# Nanobody variants against a gammaproteobacterial acylphosphatase

The target is an acylphosphatase from Gammaproteobacteria.

Target sequence: MSHICVKATVSGRVQRVGFRFHTAHEGLKHSLTGYARNEADGSVTVLMCGEERNVEALLAWLVQGPPTANVIQLVHEHVDWQAIDGFSIQ

Starting nanobody, numbered sequentially rather than by an antibody scheme: EVQLVESGGGLVQAGGSLRLFCAASGFTFSIYAIAWLRQAPGKRREWVATINNNGNTNYADSVKDRFTISRDNAKNTVSLQMNSLKPEDTAIYFCARLKSSNTADVLSKVDYWGQGTQVTVSS

Predicted complex (target, then binder):
Amino acid sequence: MSHICVKATVSGRVQRVGFRFHTAHEGLKHSLTGYARNEADGSVTVLMCGEERNVEALLAWLVQGPPTANVIQLVHEHVDWQAIDGFSIQ
Amino acid sequence: EVQLVESGGGLVQAGGSLRLFCAASGFTFSIYAIAWLRQAPGKRREWVATINNNGNTNYADSVKDRFTISRDNAKNTVSLQMNSLKPEDTAIYFCARLKSSNTADVLSKVDYWGQGTQVTVSS
Repeated sequence: MSHICVKATVSGRVQRVGFRFHTAHEGLKHSLTGYARNEADGSVTVLMCGEERNVEALLAWLVQGPPTANVIQLVHEHVDWQAIDGFSIQ
Repeated sequence: EVQLVESGGGLVQAGGSLRLFCAASGFTFSIYAIAWLRQAPGKRREWVATINNNGNTNYADSVKDRFTISRDNAKNTVSLQMNSLKPEDTAIYFCARLKSSNTADVLSKVDYWGQGTQVTVSS
């Protein structure tokens, strides 16, 4: 099984609605490492590292996010592998 | 296993139309950008069109206004409607999954290729 890192940018009403907390929780449930970070432009950047199928599961979840959020756009790309412990909120 | 299977290729006269289909399986189709590329005999593989996971489309200048890419996430398919076909459109057409929602430099971003379908446009 291949292990990959993917960086996603999530746009919409995604800050101050519990998005990063729920994303970190979902990431850990899928045995992923990474982070969810608020950006100055109102978006959230999510780094996800782990087994490809688990990264895809978190990406699929990010399309909607938690019920308190309104995701309008999800863009993502594979990035070089990063050795990260845990899944942090930044 | 990731699979991309093209269909709909064939022989058509110049000025005619053809619709290609790409059936995807083995991955979460709705979150990936999908591209069509083509390779003419003796030429390098070239980008034709891309549709990203958000539905945005981009086209090579040589096919703009003649080709239309679309996707159906419920059926896990991408199609390429090709109108006003020219002999220079003759090529093997490949469906490809992209590693990025960004459509710049498409060839460097392909992670899975289909087997291709032959399109031949006679004069």

Every structure here, and every verdict on whether a mutation helps, hurts or leaves binding alone, is computed rather than measured.

## 1. I31V

What happens when I31V trims one carbon from a side chain in the binder's CDR1?

Prediction: Computed binding goes up, and this variant becomes the incumbent, the design to beat. Like isoleucine, Val31 rests against the target's Leu59 and hydrogen-bonds through its backbone to His76. It also touches the target's Ala60, suggesting that the shorter side chain settles more snugly against this helix.

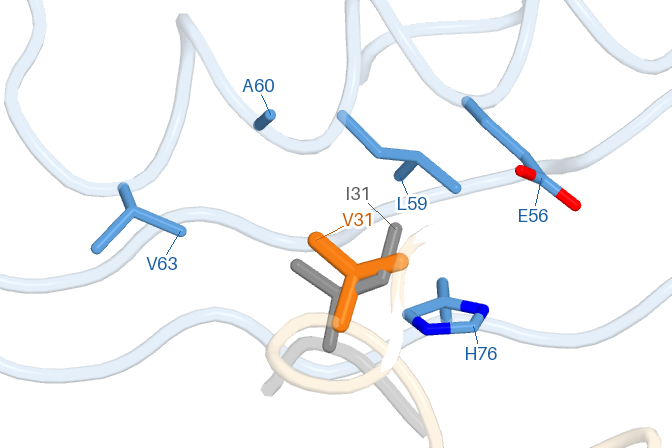
I31V beside target Leu59, Ala60 and His76, with the old side chain in gray, the new one in orange and target residues in blue. In every panel, a dashed line is a polar contact in that particular model; the text follows the consensus of the predictions, so the two can differ.

## 2. V31M

How does a long, flexible hydrophobic side chain fare here, as in V31M?

Prediction: The mutation is predicted to be strongly deleterious. Valine fits against target Leu59 and Ala60, whereas the methionine variant has no reliable binding pose to inspect. The longer chain may simply not fit.

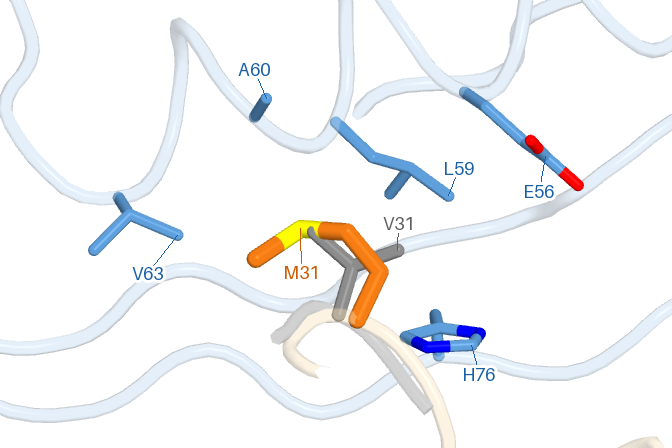
V31M with target Glu56, Leu59, Ala60, Val63 and His76.

## 3. R97T

In the binder's CDR3, what follows when R97T exchanges arginine for a short, uncharged residue?

Prediction: Computed binding falls steeply. Arg97 forms salt bridges with the target's helical residues Glu52 and Glu56, and with threonine the complex cannot be modelled confidently. Threonine presumably lacks both the charge and the reach for these carboxylates.

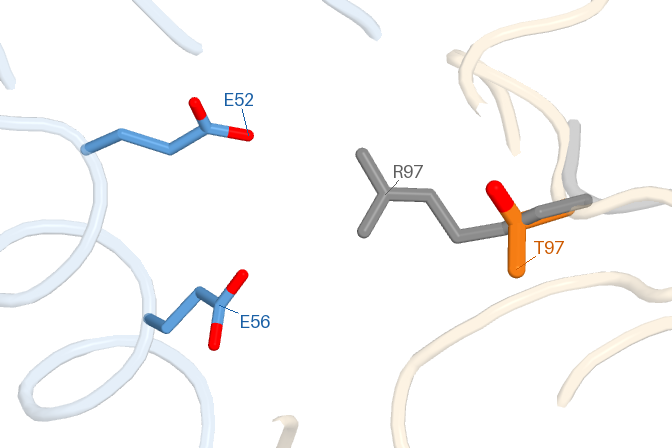
R97T with target Glu52 and Glu56.

## 4. R97S

Does the smaller, unbranched serine of R97S behave differently?

Prediction: This too is predicted to diminish binding greatly. No dependable arrangement replaces the one in which Arg97 pairs with target Glu52 and Glu56. The likely problem is therefore the missing arginine, rather than threonine's branching.

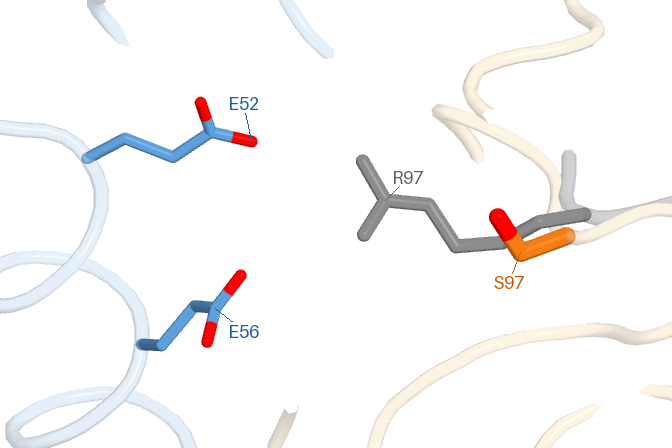
R97S alongside target Glu52 and Glu56.

## 5. S101Q

Further along CDR3, what does S101Q do by lengthening a polar side chain?

Prediction: The modelled interface deteriorates, so serine stays. Gln101 preserves serine's contact with target Val75 and its main-chain and side-chain hydrogen bonds to the His76 backbone, and adds packing against His76. However, the binder's Asn53 loses its hydrogen bond to target Leu74. Accommodating the longer side chain may cost more than the added contact returns.

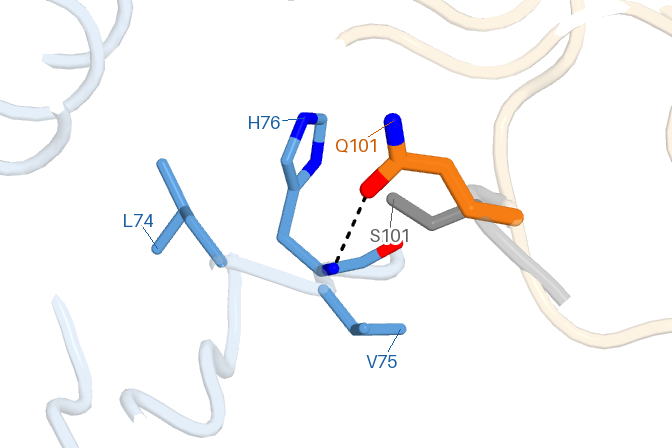
S101Q with target Leu74, Val75 and His76.

## 6. N53V

What if N53V makes a polar position in the binder's CDR2 hydrophobic?

Prediction: Computed binding goes down sharply. Asn53 hydrogen-bonds to the backbone of target Leu74, which valine's side chain cannot do, and Val53 only grazes Val63, Leu74 and His76. The binder's Val31 gains contact with target Glu56, but Arg97 loses its salt bridge to that residue, suggesting that the disturbance spreads beyond CDR2.

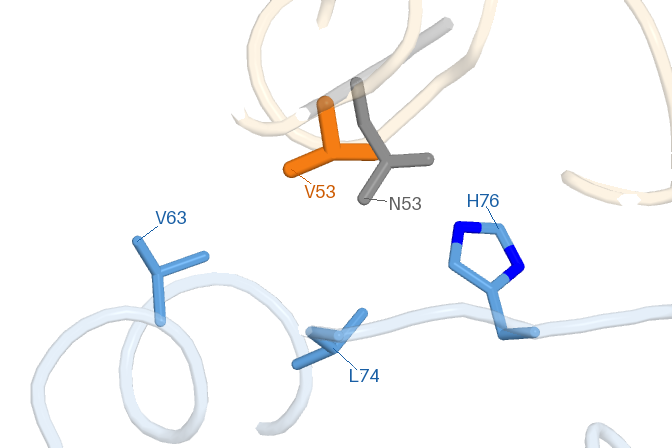
N53V with target Val63, Leu74 and His76.

## 7. V31N

Back in CDR1, how is the amide of V31N received?

Prediction: It is predicted to be highly deleterious. The binder can no longer be placed with confidence. Valine's partners on the target, Leu59 and Ala60, have nonpolar side chains, which probably cannot repay an amide for the water it gives up.

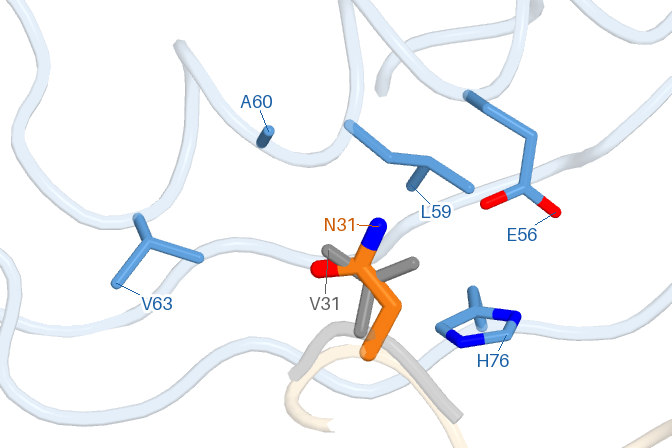
V31N near target Glu56, Leu59, Ala60 and His76.

## 8. V31S

Would a smaller polar residue, through V31S, suit the site?

Prediction: The modelled interface deteriorates severely, and no convincing pose emerges. Serine is unlikely to be too bulky, so the more plausible cause is lost hydrophobic packing against target Leu59 and Ala60.

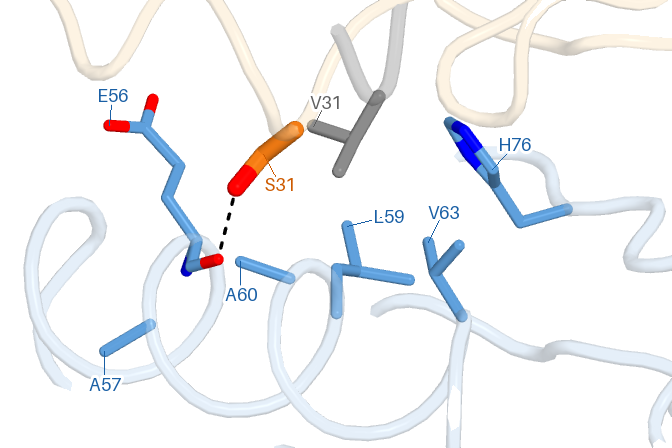
V31S near target Glu56, Ala57, Leu59 and Ala60.

## 9. V31H

And what of an aromatic ring, introduced by V31H?

Prediction: A large loss of binding is expected, leaving Val31 in place. The variant's position on the target is too uncertain to assign contacts. Histidine is larger and more polar than valine, and either property could be unwelcome beside target Leu59 and Ala60.

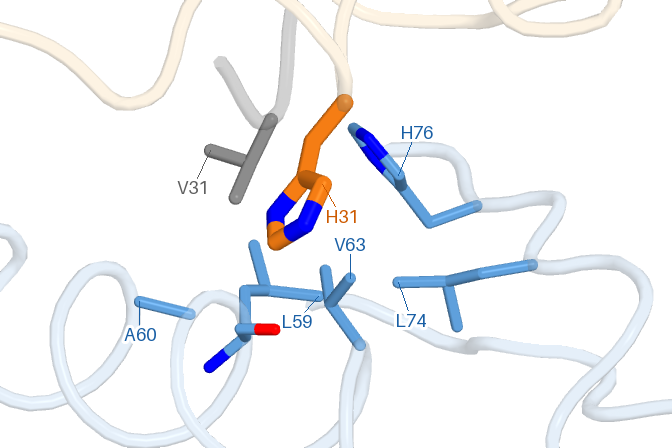
V31H with target Leu59, Ala60, Val63, Leu74 and His76.

## 10. T28N

Elsewhere in CDR1, does it matter if T28N swaps a hydroxyl-bearing side chain for an amide?

Prediction: The mutation is predicted to be neutral, and the incumbent keeps Thr28. Asn28 loses threonine's side-chain hydrogen bond to target Glu56 but retains the backbone hydrogen bond and the packing there. The hydroxyl's bond thus appears dispensable.

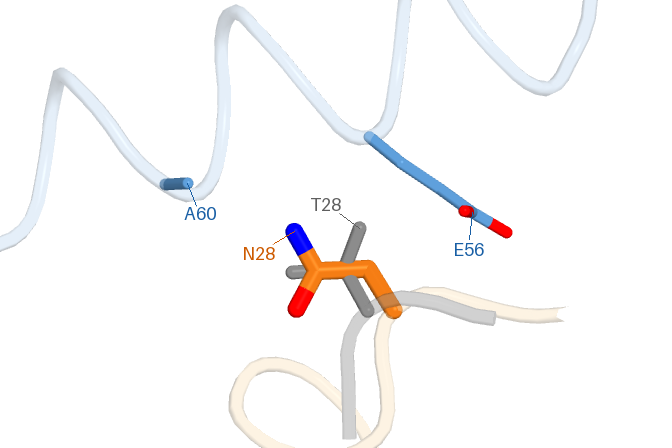
T28N with target Glu56 and Ala60.

## 11. S101T

What does one extra methyl group in CDR3, from S101T, change?

Prediction: It is predicted to boost binding, and Thr101 joins Val31 in the incumbent. Threonine keeps serine's contact with target Val75 and its hydrogen bonds to the His76 backbone, while adding packing against His76. The binder's Tyr32 gains a hydrogen bond to target Glu52, although Asn53 and Asn54 lose theirs to target Leu74, and Asn54 leaves target Gln73.

Glutamine also touches His76, so that contact alone cannot explain the gain. Threonine's compact, β-branched shape may better support pairing with the target's strand.

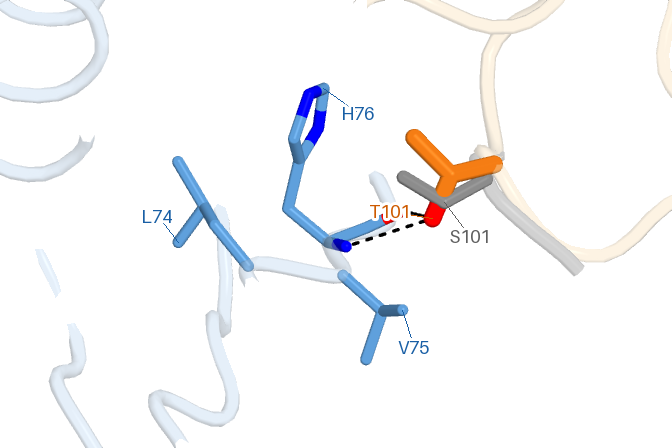
S101T with target Leu74, Val75 and His76.

## 12. V31H

With Thr101 now in the binder, does V31H get a different answer?

Prediction: Computed binding again drops far below the incumbent's. Val31 now nestles against target Glu56, Leu59 and Ala60, while histidine still yields no trustworthy complex. The CDR3 change apparently does not relax this site's preference.

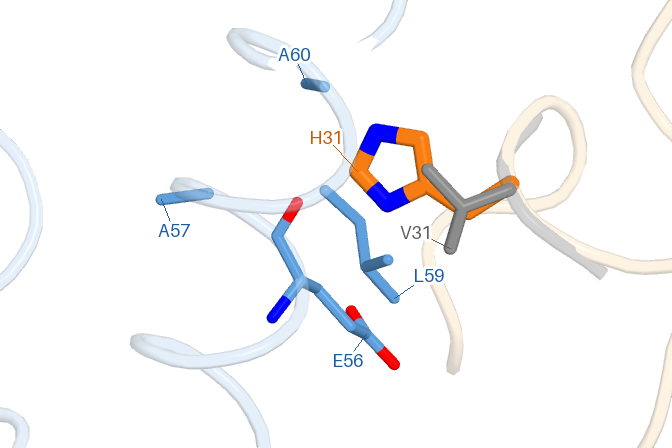
V31H with target Glu56, Ala57, Leu59 and Ala60.

## 13. T101G

What happens if T101G removes this CDR3 side chain altogether?

Prediction: The modelled interface deteriorates greatly. Gly101 keeps the main-chain hydrogen bond with target His76 but loses the side-chain bond and the packing against Val75 and His76. The binder's Asn53 and Asn54 regain their bonds to target Leu74, evidently without compensating. Glycine's flexibility may add to the cost.

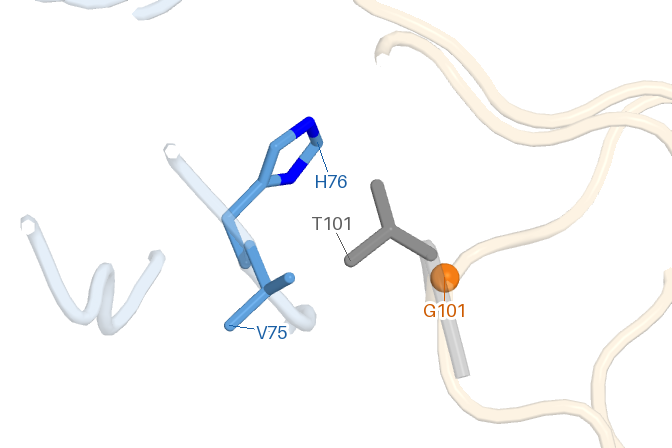
T101G with target Val75 and His76.

## 14. K99T

How does CDR3 respond when K99T replaces a long, charged lysine with threonine?

Prediction: The mutation is predicted to be beneficial and is carried forward. Lysine and threonine both lie against target His78 and share a backbone-to-backbone hydrogen bond with it. Elsewhere, the binder's Asn53 recovers its bond to target Leu74, while Thr101 loses contact with target Val75. These contacts do not clearly explain the gain, though threonine's preference for an extended backbone may contribute.

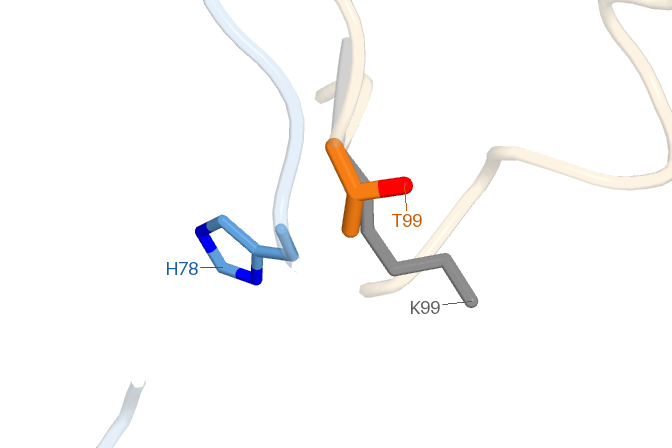
K99T with target His78.

## 15. R97H

Can histidine stand in for the CDR3 arginine, as in R97H?

Prediction: The exchange is predicted to diminish binding severely. The salt bridges to target Glu52 and Glu56 vanish, and His97 makes no lasting contact. The binder's Tyr32 also loses its bond to Glu52, although Tyr32 and Thr101 gain packing against target His76 and Val75, respectively. Histidine is probably too short, and too seldom charged, for this role.

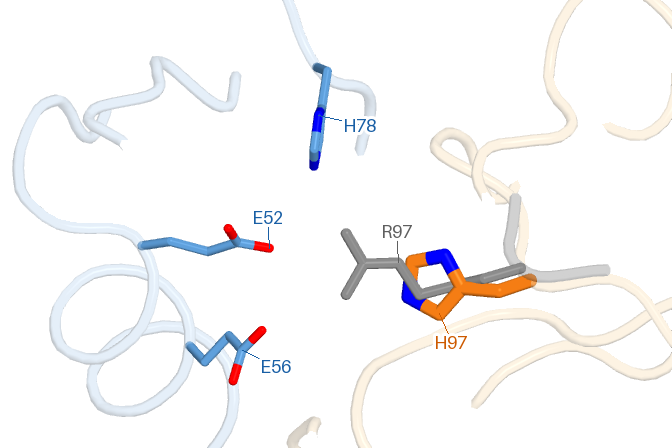
R97H with target Glu52, Glu56 and His78.

## 16. T101H

What does the same ring do further along the loop, in T101H?

Prediction: Computed binding goes down by a wide margin. His101 touches target Val75 as well as His76, and its side chain still bonds to the His76 backbone, but threonine's main-chain hydrogen bond is lost. The binder's Asn54 regains its bond to target Leu74. The bulky ring may push the paired backbones out of alignment.

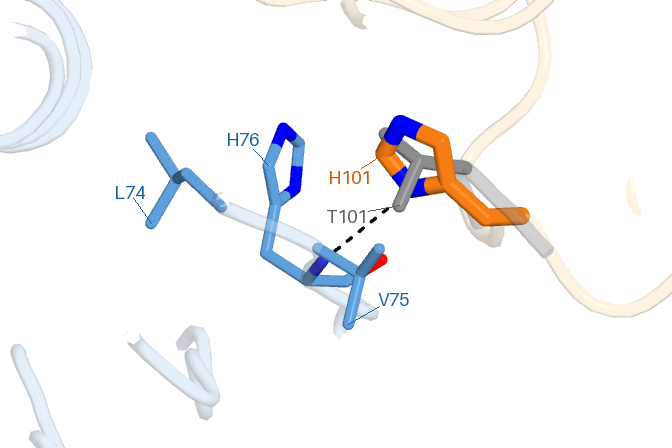
T101H with target Leu74, Val75 and His76.

## 17. S108G

What is the effect of removing another CDR3 side chain, through S108G?

Prediction: Computed binding is essentially unchanged, so Ser108 stays. Neither serine nor glycine makes persistent contact with the target, which probably explains the indifference.

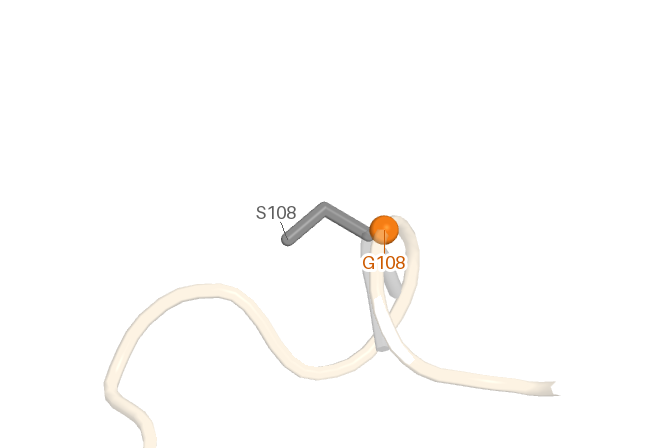
S108G, with no target residue near enough to be drawn.

## What does this target want from a binder?

The best design combines I31V, K99T and S101T. Its interface is modelled with confidence, and it is predicted to bind far better than the start.

Final sequence: EVQLVESGGGLVQAGGSLRLFCAASGFTFSVYAIAWLRQAPGKRREWVATINNNGNTNYADSVKDRFTISRDNAKNTVSLQMNSLKPEDTAIYFCARLTSTNTADVLSKVDYWGQGTQVTVSS

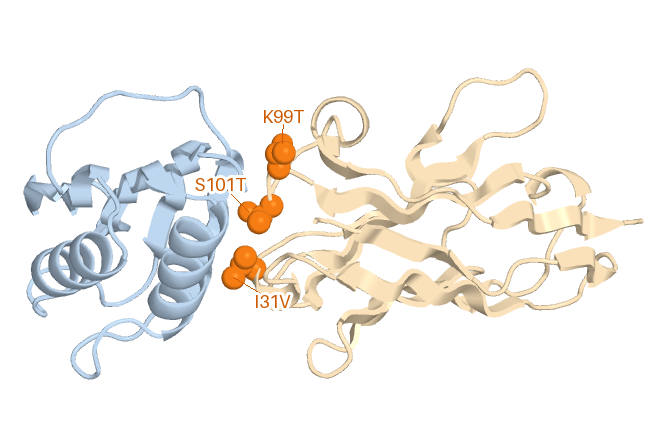
The final complex, with the target in pale blue, the binder in pale orange and side chains that differ from the start as orange spheres.

Against the target's helical surface, the predictions favor arginine at binder position 97, pairing with Glu52 and Glu56, which the binder's Tyr32 also hydrogen-bonds. Threonine, serine and histidine are poor substitutes. Against target Leu59 and Ala60, they favor a compact, β-branched hydrophobe at position 31, valine ahead of isoleucine, and disfavor methionine and the polar residues tried.

Along the target's strand, the predictions favor threonine at binder positions 99 and 101, pairing backbones with His78 and His76, while the intervening Ser100 rests against target Glu77. Position 101 seems to need a small hydroxyl-bearing side chain, so glycine, glutamine and histidine are best avoided. At binder position 53, asparagine is preferred to valine, even though its bond to target Leu74 comes and goes. Binder positions 28 and 108 each tolerate the one substitution tried.